# Fitting a helical minibinder to a BclA domain protein

A surface that mixes exposed hydrocarbon with polar groups poses a double problem: a binder must cover the nonpolar side chains while replacing the hydrogen bonds that buried polar atoms would otherwise make with water. The site considered here, on a BclA C-terminal domain-containing protein from Bacillales, is such a surface. Helical segments rich in phenylalanine and isoleucine lie beside strands and loops that present asparagines, acidic side chains and open backbone.

Target sequence: MLFNQMHKCICQNENNFFRKIVALSGPIAPAERGVLGYGSLRSLVLESVVGPTRTPISFDEVGPLSKNITVSSSGNELVVLESGIYQITISINSEATAAPDPTQPFFTVFITINGVPIYDGTGEAIFNVANRSSSAYIIQTPLNPGDVVGVSAAGNPVSGYGSRALTIVQLS

Starting minibinder, 81 residues: QSESALANARRNFRIFVKFLKRARGDVDPFEVAQGDDDATLDDVVAAMRDDGLSEDAVASNRAHFRVVLEAAREFVAEQNQ

Modelled complex:
């Protein structure tokens, strides 16, 4: 076991190490509590899932934005400027772009924070394409200033995502 | 000290270890923290770009990972006192 003593030390002192990360994150500008944040991205353009590898979902319209939420340089992500607890919602009208595989009539949607799925596993949300349907995936999570919120899809390329909205709301 | 801040710290460390492993294989992040932070972060940035992360996501992660490296270095120093 290469580094076993270091790994054992971290397990025994886990909270102390993570408290050090928190302390070294430095002072964040005091949050103004009189204004809650909100932001959204949307599209009406049907696109196919690219393949089994997770790929960002695109947007082409910016919805309402509070001044403490901005859009990333790609236009496909929302950037939060204040620490807090946020609700993140992705809603998608889904349908097949070709004859669906009857054994896998779905694709997977991931909510990403700084480009990485927030729940580090497959099947975070499963969206059906056997019939045209509307689905939403909703989470609440703490975010730090500068955190980048996006969504990604993986699955069979016959799966399509049409009308869609990514929305964030600052709860605290 | 808050539960939310600790959860974010754990997530940032886990993601750092993920991309460090992609960049350098099975290495000890606490030993890596004793080295050159900019060199480490450059390798991890390359791994994030290879994974298709946006430049905004890469920049945000890089900032968080620098804090992780500093914390790891200080943690080891305190264990050796």
């Amino acid at each position: 076991m290469l580094f076993n003593q270091m790994h054992k030390c971290i397990c025994q002192n886990e909270n102390n190490f993570f408290r050090k990360i928190v302390a070294l994150s430095g002072p964040i500008a005091p949050a103004e509590r009189g204004v809650l944040g909100y932001g959204s991205l949307r599209s009406l353009v049907l696109e196919s899932v690219v393949g089994p590898t997770r790929t960002p979902i695109s947007f082409d319209e910016v919805g309402p934005l509070s001044k403490n939420i901005t859009v990333s340089s790609s236009g496909n992500e929302l950037v939060v400027l204040e620490s807090g607890i946020y609700q993140i919602t992705i809603s998608i009208n889904s349908e097949a772009t070709a004859a669906p595989d009857p054994t896998q009539p779905f694709f997977t949607v991931f909510i990403t924070i700084n480009g990485v799925p927030i729940y580090d596993g497959t099947g975070e949300a499963i969206f059906n394409v056997a019939n045209r349907s509307s689905s939403a995936y909703i989470i609440q999570t703490p975010l730090n200033p500068g955190d980048v919120v996006g969504v990604s899809a993986a699955g069979n390329p016959v799966s399509g995502y049409g009308s869609r909205a990514l929305t964030i709301v600052q709860l605290s | 000290q808050s539960e939310s801040a600790l959860a974010n710290a754990r997530r940032n460390f886990r993601i750092f270890v993920k991309f460090l492993k992609r960049a350098r294989g099975d290495v000890d992040p606490f030993e890596v923290a004793q080295g050159d932070d900019d060199a480490t972060l450059d390798d991890v940035v390359a791994a994030m770009r290879d994974d298709g992360l946006s430049e905004d996501a890469v920049a945000s992660n890089r900032a968080h990972f620098r804090v992780v490296l500093e914390a790891a270095r200080e943690f080891v120093a305190e264990q050796n006192q």

The binder meets the target mainly through helices 1 and 4, with help from helix 2. Each design below adds mutations to the working design, the best one so far, and is compared with it. All structures and outcomes described here are computed predictions, not measurements.

## Design 1: A9W+R10W+D56H

Binder Ala9 sits against target Phe18 and Ile21, while binder Arg10 pairs with target Glu14 and also contacts Asn15 and Phe18. Binder Asp56 hydrogen-bonds to target Ser73, close to the like charge of Glu77.

The design ranks far lower than the start, and no reliable complex is predicted. Tryptophan may not fit where alanine did, but the loss of either charged side chain could also be responsible.

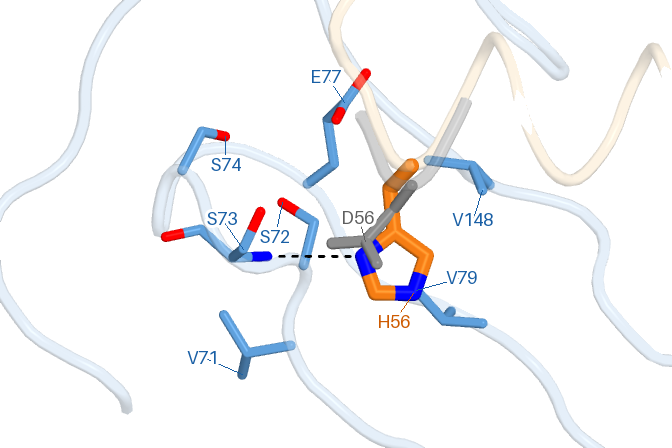
D56H near target Ser72, Ser73, Glu77 and Val148, with the old side chain gray, the new one orange and target residues blue. Only one of the repeated predictions is pictured each time, with dashes for its possible hydrogen bonds; the discussion ignores those that don't recur across predictions.

## Design 2: N8F+R11L+V67T

Binder Asn8 hydrogen-bonds to target Asn144, and binder Arg11 to the target backbone at Ile113 and Val116. Binder Val67 rests on target Ile21 and Leu24.

The calculation strongly disfavors the combination and cannot place the binder with confidence. A plausible cause is mismatched polarity, since hydrocarbon replaces hydrogen-bonding groups while a hydroxyl enters a nonpolar contact.

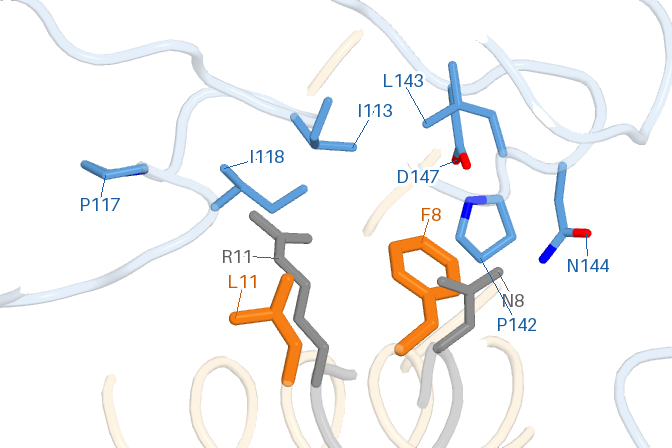
N8F+R11L beside target Ile113, Pro142, Asn144 and Asp147.

## Design 3: F30Y+E31R+A57L

In binder helix 2, Phe30 lies against target Met6, Ile10 and Phe17, and Glu31 against target Phe3. Binder Ala57 touches target Asn114.

These mutations are expected to reduce affinity sharply. No dependable binding geometry emerges, so the cause is uncertain: the tyrosine hydroxyl may lack a partner in nonpolar surroundings, or leucine may crowd the target loop.

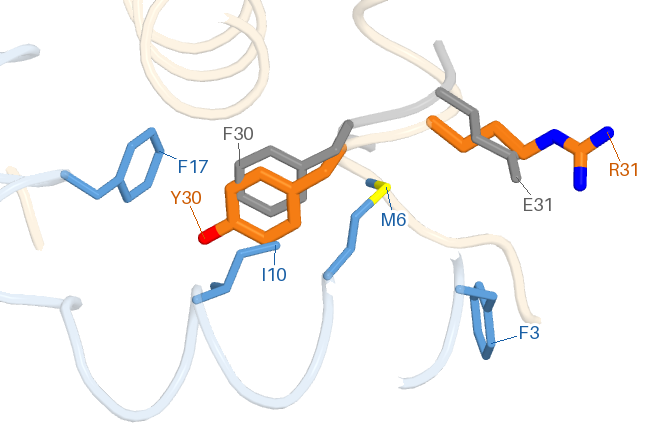
F30Y+E31R with target Phe3, Met6, Ile10 and Phe17.

## Design 4: A5Q+V67L+A72M

Binder Ala5 contacts target Val22, binder Val67 contacts target Ile21 and Leu24, and binder Ala72 contacts target Phe17. Each is replaced by a larger residue.

The result ranks lower. Binder Gln5 additionally reaches target Ile28, Met72 keeps its predecessor's partner, and Leu67 trades target Ile21 for Ser25. Binder Glu74 also loses contact with target Lys20. The added bulk may shift helix 4 out of its original fit.

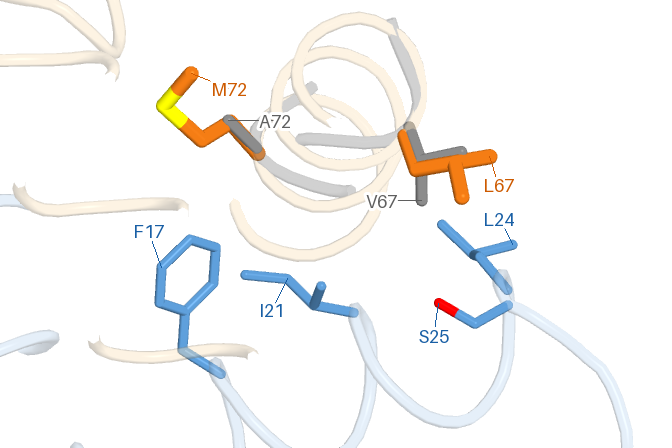
V67L+A72M against target Phe17, Ile21, Leu24 and Ser25.

## Design 5: S4A+A7Q+V17P

All three mutations fall in binder helix 1. Ser4 touches target Pro142, whereas Ala7 and Val17 have no consistent partner on the target.

The calculation favors this design, which becomes the working design. Binder Ala4 and Gln7 both lie against target Pro142, and binder Pro17 stays out of contact. Binder Arg11 leaves target Ile113 and Val116 to form a salt bridge with Asp147 and a hydrogen bond to the Pro142 backbone. Binder Arg14 gains a bond to the backbone of target Ile118. Fuller coverage of the target's proline and the new ion pair may explain the gain, though no single mutation can be credited.

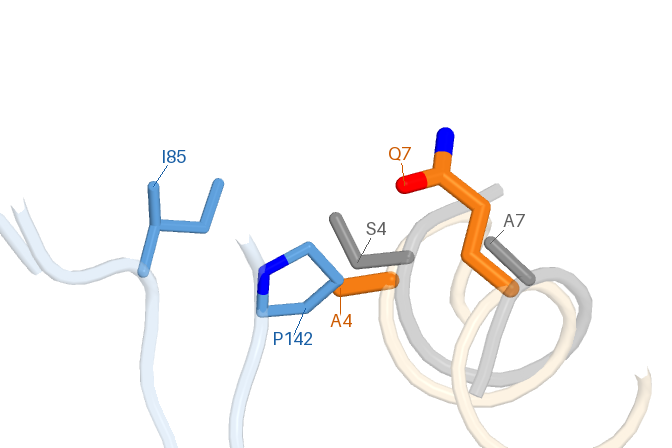
S4A+A7Q near target Ile85 and Pro142.

## Design 6: R11H+D56E

Binder Arg11 now engages target Pro142 and Asp147. Binder Asp56 touches target Ser72 and hydrogen-bonds to the side chain and backbone of Ser73.

The pair is predicted to diminish binding greatly, leaving no well-defined complex. Histidine is shorter than arginine and mostly neutral, so it probably cannot sustain the salt bridge. Glutamate keeps the charge of aspartate but may overshoot the serine.

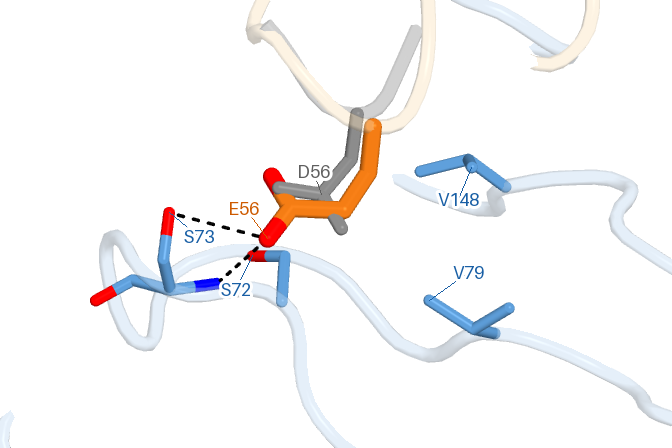
D56E beside target Ser72, Ser73, Val79 and Val148.

## Design 7: N8M+I15A+V67W

Binder Asn8 lies along target Pro142, Leu143 and Asn144, hydrogen-bonding to the last. Binder Ile15 touches target Val116, and binder Val67 covers target Ile21 and Leu24.

This design ranks below the working design. In the binder, Met8 adds contact with target Ile28 but gives up the hydrogen bond, Ala15 still touches target Val116, and Trp67 exchanges target Ile21 for Ser25. Binder Arg11 and His64 both lose their bonds to target Asp147, the arginine turning to target Thr141. The new contacts apparently do not repay these losses.

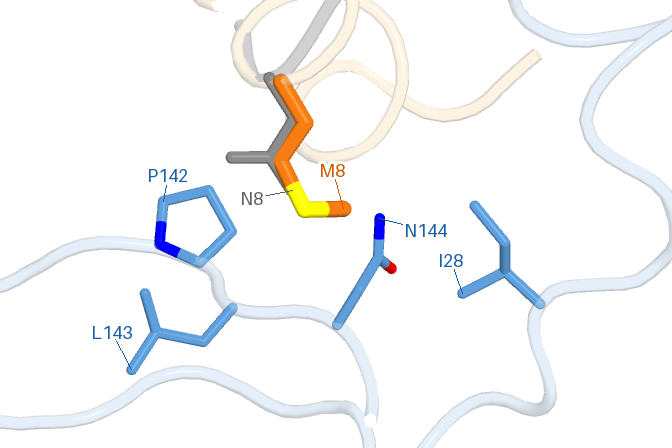
N8M among target Ile28, Pro142, Leu143 and Asn144.

## Design 8: L6F+N8D+A57E

Binder Leu6 leans on target Phe18 and Arg19, binder Asn8 bonds to target Asn144, and binder Ala57 abuts target Asn114.

A large drop in affinity is expected, and the binder's position becomes uncertain. One possible reason is electrostatic: the new carboxylates would approach a region that already carries target Glu77 and Asp147.

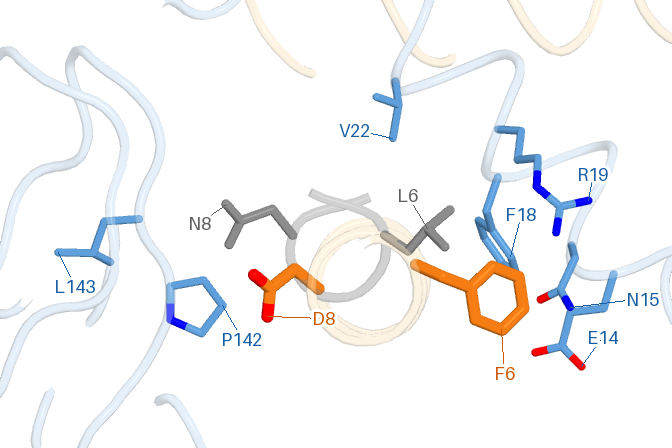
L6F+N8D, with the variant laid onto the earlier design's pose, near target Phe18, Arg19, Pro142 and Leu143.

## Design 9: R11S+H64R

Binder Arg11 and His64 share target Asp147, through a salt bridge and a hydrogen bond respectively. They also contact target Pro142 and Asn144, in the same order.

The design is strongly disfavored by the calculation, with no trustworthy placement of the binder. Serine is probably too short to do the work of Arg11, and an arginine at binder position 64 does not rescue it. The effect of H64R alone remains unknown.

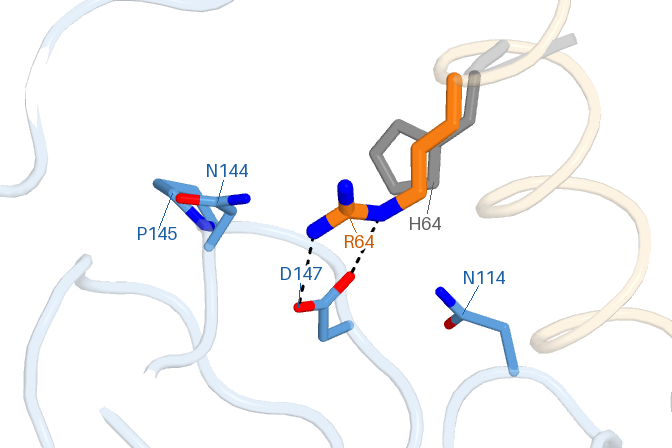
H64R with target Asn114, Asn144, Pro145 and Asp147.

## Design 10: L6Y+R11I+D56N

These mutations alter binder Leu6, next to target Phe18 and Arg19; binder Arg11, bonded to target Pro142 and Asp147; and binder Asp56, bonded to target Ser73.

The variant ranks far lower and yields no convincing complex. Isoleucine cannot form a salt bridge, and asparagine accepts hydrogen bonds less strongly than aspartate. Either could matter, as could the bulk of tyrosine.

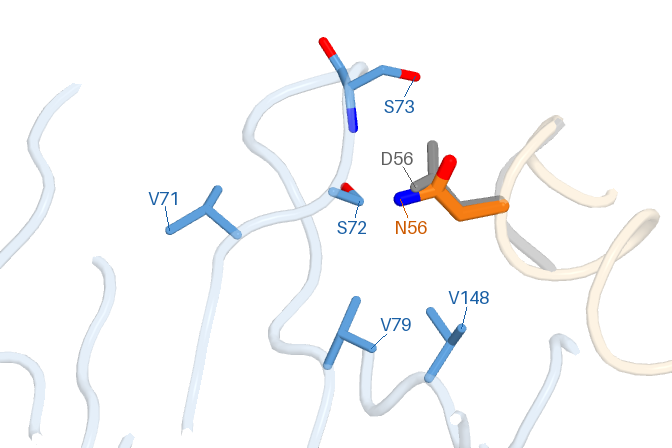
D56N near target Ser72, Ser73 and Val148.

## Design 11: I15N+H64K

Binder Ile15 contacts target Val116. Binder His64 rests against target Asn144 and hydrogen-bonds to Asp147.

Together the mutations are predicted to boost binding, and both join the working design. Binder Lys64 forms a salt bridge with target Asp147 and a hydrogen bond to the Pro145 backbone. Binder Asn15 remains against target Val116, and binder Arg11 regains contact with target Ile113. A full positive charge beside the aspartate is an attractive explanation, although I15N may contribute.

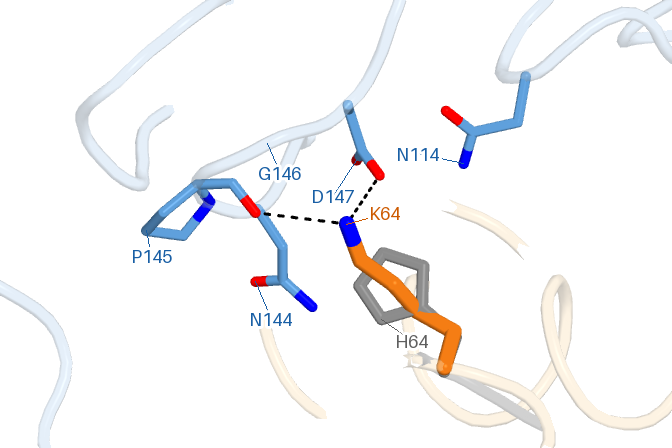
H64K beside target Asn144, Pro145, Gly146 and Asp147.

## Design 12: L6E+A57S+N61Y

Binder Leu6 covers target Phe18 and Arg19. Binder Ala57 and Asn61 both touch target Asn114, with Asn61 hydrogen-bonding to its backbone.

The calculation disfavors this design by a wide margin, even though new contacts appear. Binder Glu6 pairs with target Arg19, binder Ser57 bonds to target Glu77 and the Gly115 backbone, and binder Tyr61 lies on target Asn114 and Val116. However, position 6 no longer covers target Phe18, and binder residues 61 and 14 lose their bonds to the target backbone. New polar contacts must compete with water and may be worth less than those they displace.

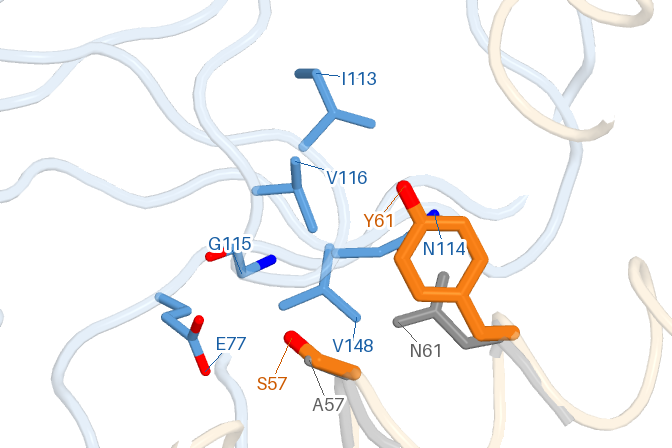
A57S+N61Y near target Glu77, Asn114, Gly115 and Val116.

## Design 13: Q1D+N12D

Gln1, at the binder's amino terminus, touches target Arg19. Binder Asn12, in helix 1, only grazes target Asn144.

The change is expected to enhance affinity and is carried forward. Neither aspartate contacts the target consistently. Binder Phe75 gains contact with target Lys20, while binder Glu74 loses its salt bridge to that lysine and binder Arg11 loses its bond to target Pro142. These contacts do not explain the improvement.

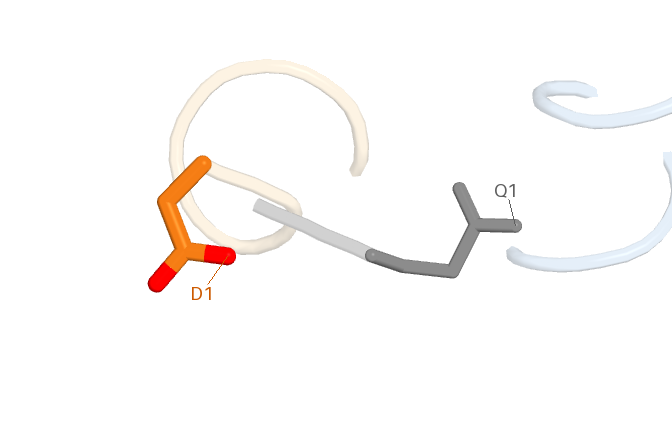
Q1D, with the old binder laid onto the new pose and no target residue close enough to be drawn.

## Design 14: N15Y+D28T+S60L

Binder Asn15 touches target Val116, and Asp28, in a binder loop, meets target Phe3 and hydrogen-bonds to His7. Binder Ser60 bonds to target Asn114 and the Gly146 backbone.

Predicted binding falls steeply, and no bound arrangement can be assigned with confidence. Leucine cannot reproduce the serine's hydrogen bonds and may be too large for its niche, but the other mutations could share the blame.

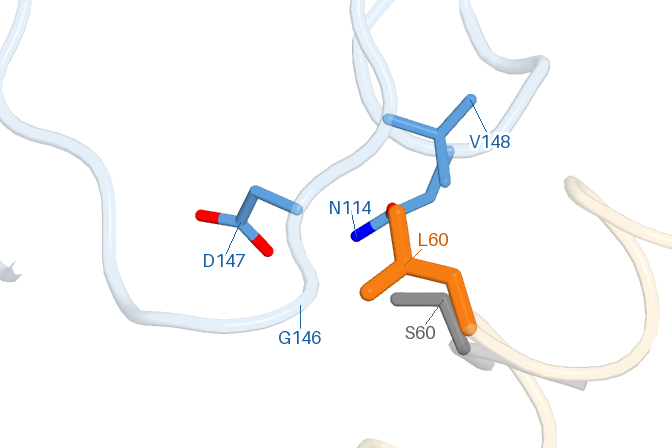
S60L, with the variant laid onto the earlier design's pose, near target Asn114, Gly146, Asp147 and Val148.

## Design 15: V45A+V67I+E70A

Val45, in binder helix 3, makes no lasting contact with the target. Binder Val67 sits on target Ile21 and Leu24, and binder Glu70 brushes the same leucine.

The design ranks far lower. Binder Ile67 keeps the valine's partners and adds target Ser25, while neither alanine gains a contact. Binder Glu74 recovers its salt bridge to target Lys20, but binder Lys64 loses its bond to target Pro145, and binder Phe75 and Gln79 leave target Met6. These shifts hardly account for so large a drop, and V45A may also weaken the binder's own fold.

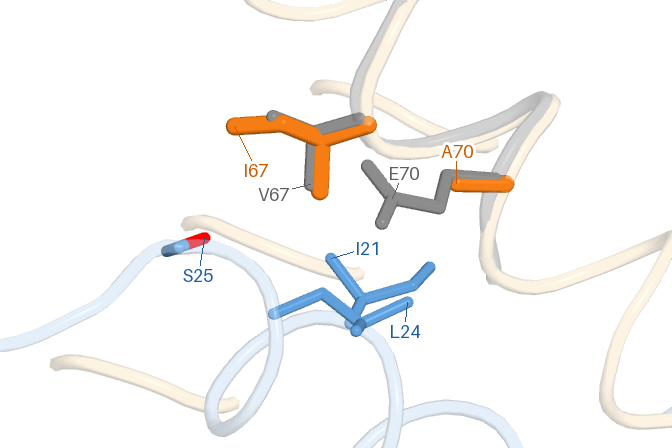
V67I+E70A against target Ile21, Leu24 and Ser25.

## What the target asks of a binder

Design 13 is the best overall and ranks far higher than the start, with a confidently predicted interface. It carries Q1D+S4A+A7Q+N12D+I15N+V17P+H64K.

Final sequence: DSEAALQNARRDFRNFPKFLKRARGDVDPFEVAQGDDDATLDDVVAAMRDDGLSEDAVASNRAKFRVVLEAAREFVAEQNQ

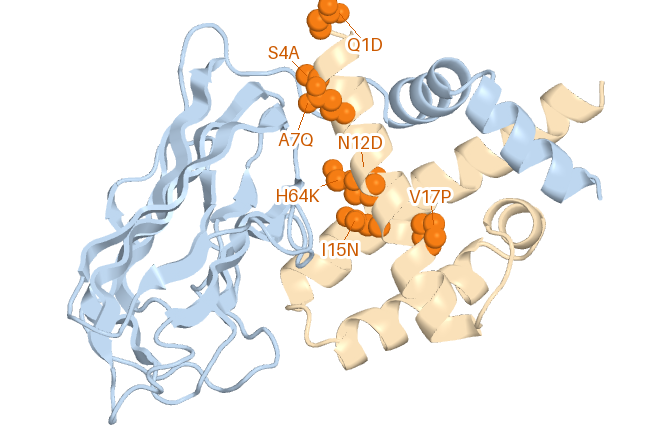
The whole final complex, with the target pale blue, the binder pale orange and side chains that differ from the start shown as orange spheres.

Against the target's helices, the predictions favor a close nonpolar fit. Binder Leu6, Phe13, Phe30 and Phe75 cover the surface around target Ile10, Phe17 and Phe18, while the smaller binder residues Ala5, Ala9, Val67 and Ala71 meet target Ile21, Val22 and Leu24.

Against the strands and loops, they favor polar groups of suitable length and charge. Binder Arg11 and Lys64 supply positive charge to target Asp147. The short binder side chains of Asn8, Asp56, Ser60 and Asn61 hydrogen-bond around target Asn144, Ser73 and Asn114, and binder Ala4 and Gln7 cover target Pro142.

The predictions disfavor every design that replaces binder Leu6, Asn8, Arg11, Asp56, Ala57 or Val67, although none of these positions is changed alone. On that evidence, they favor keeping small residues where the fit is close, and not giving up an established salt bridge or hydrogen bond merely to touch more of the target.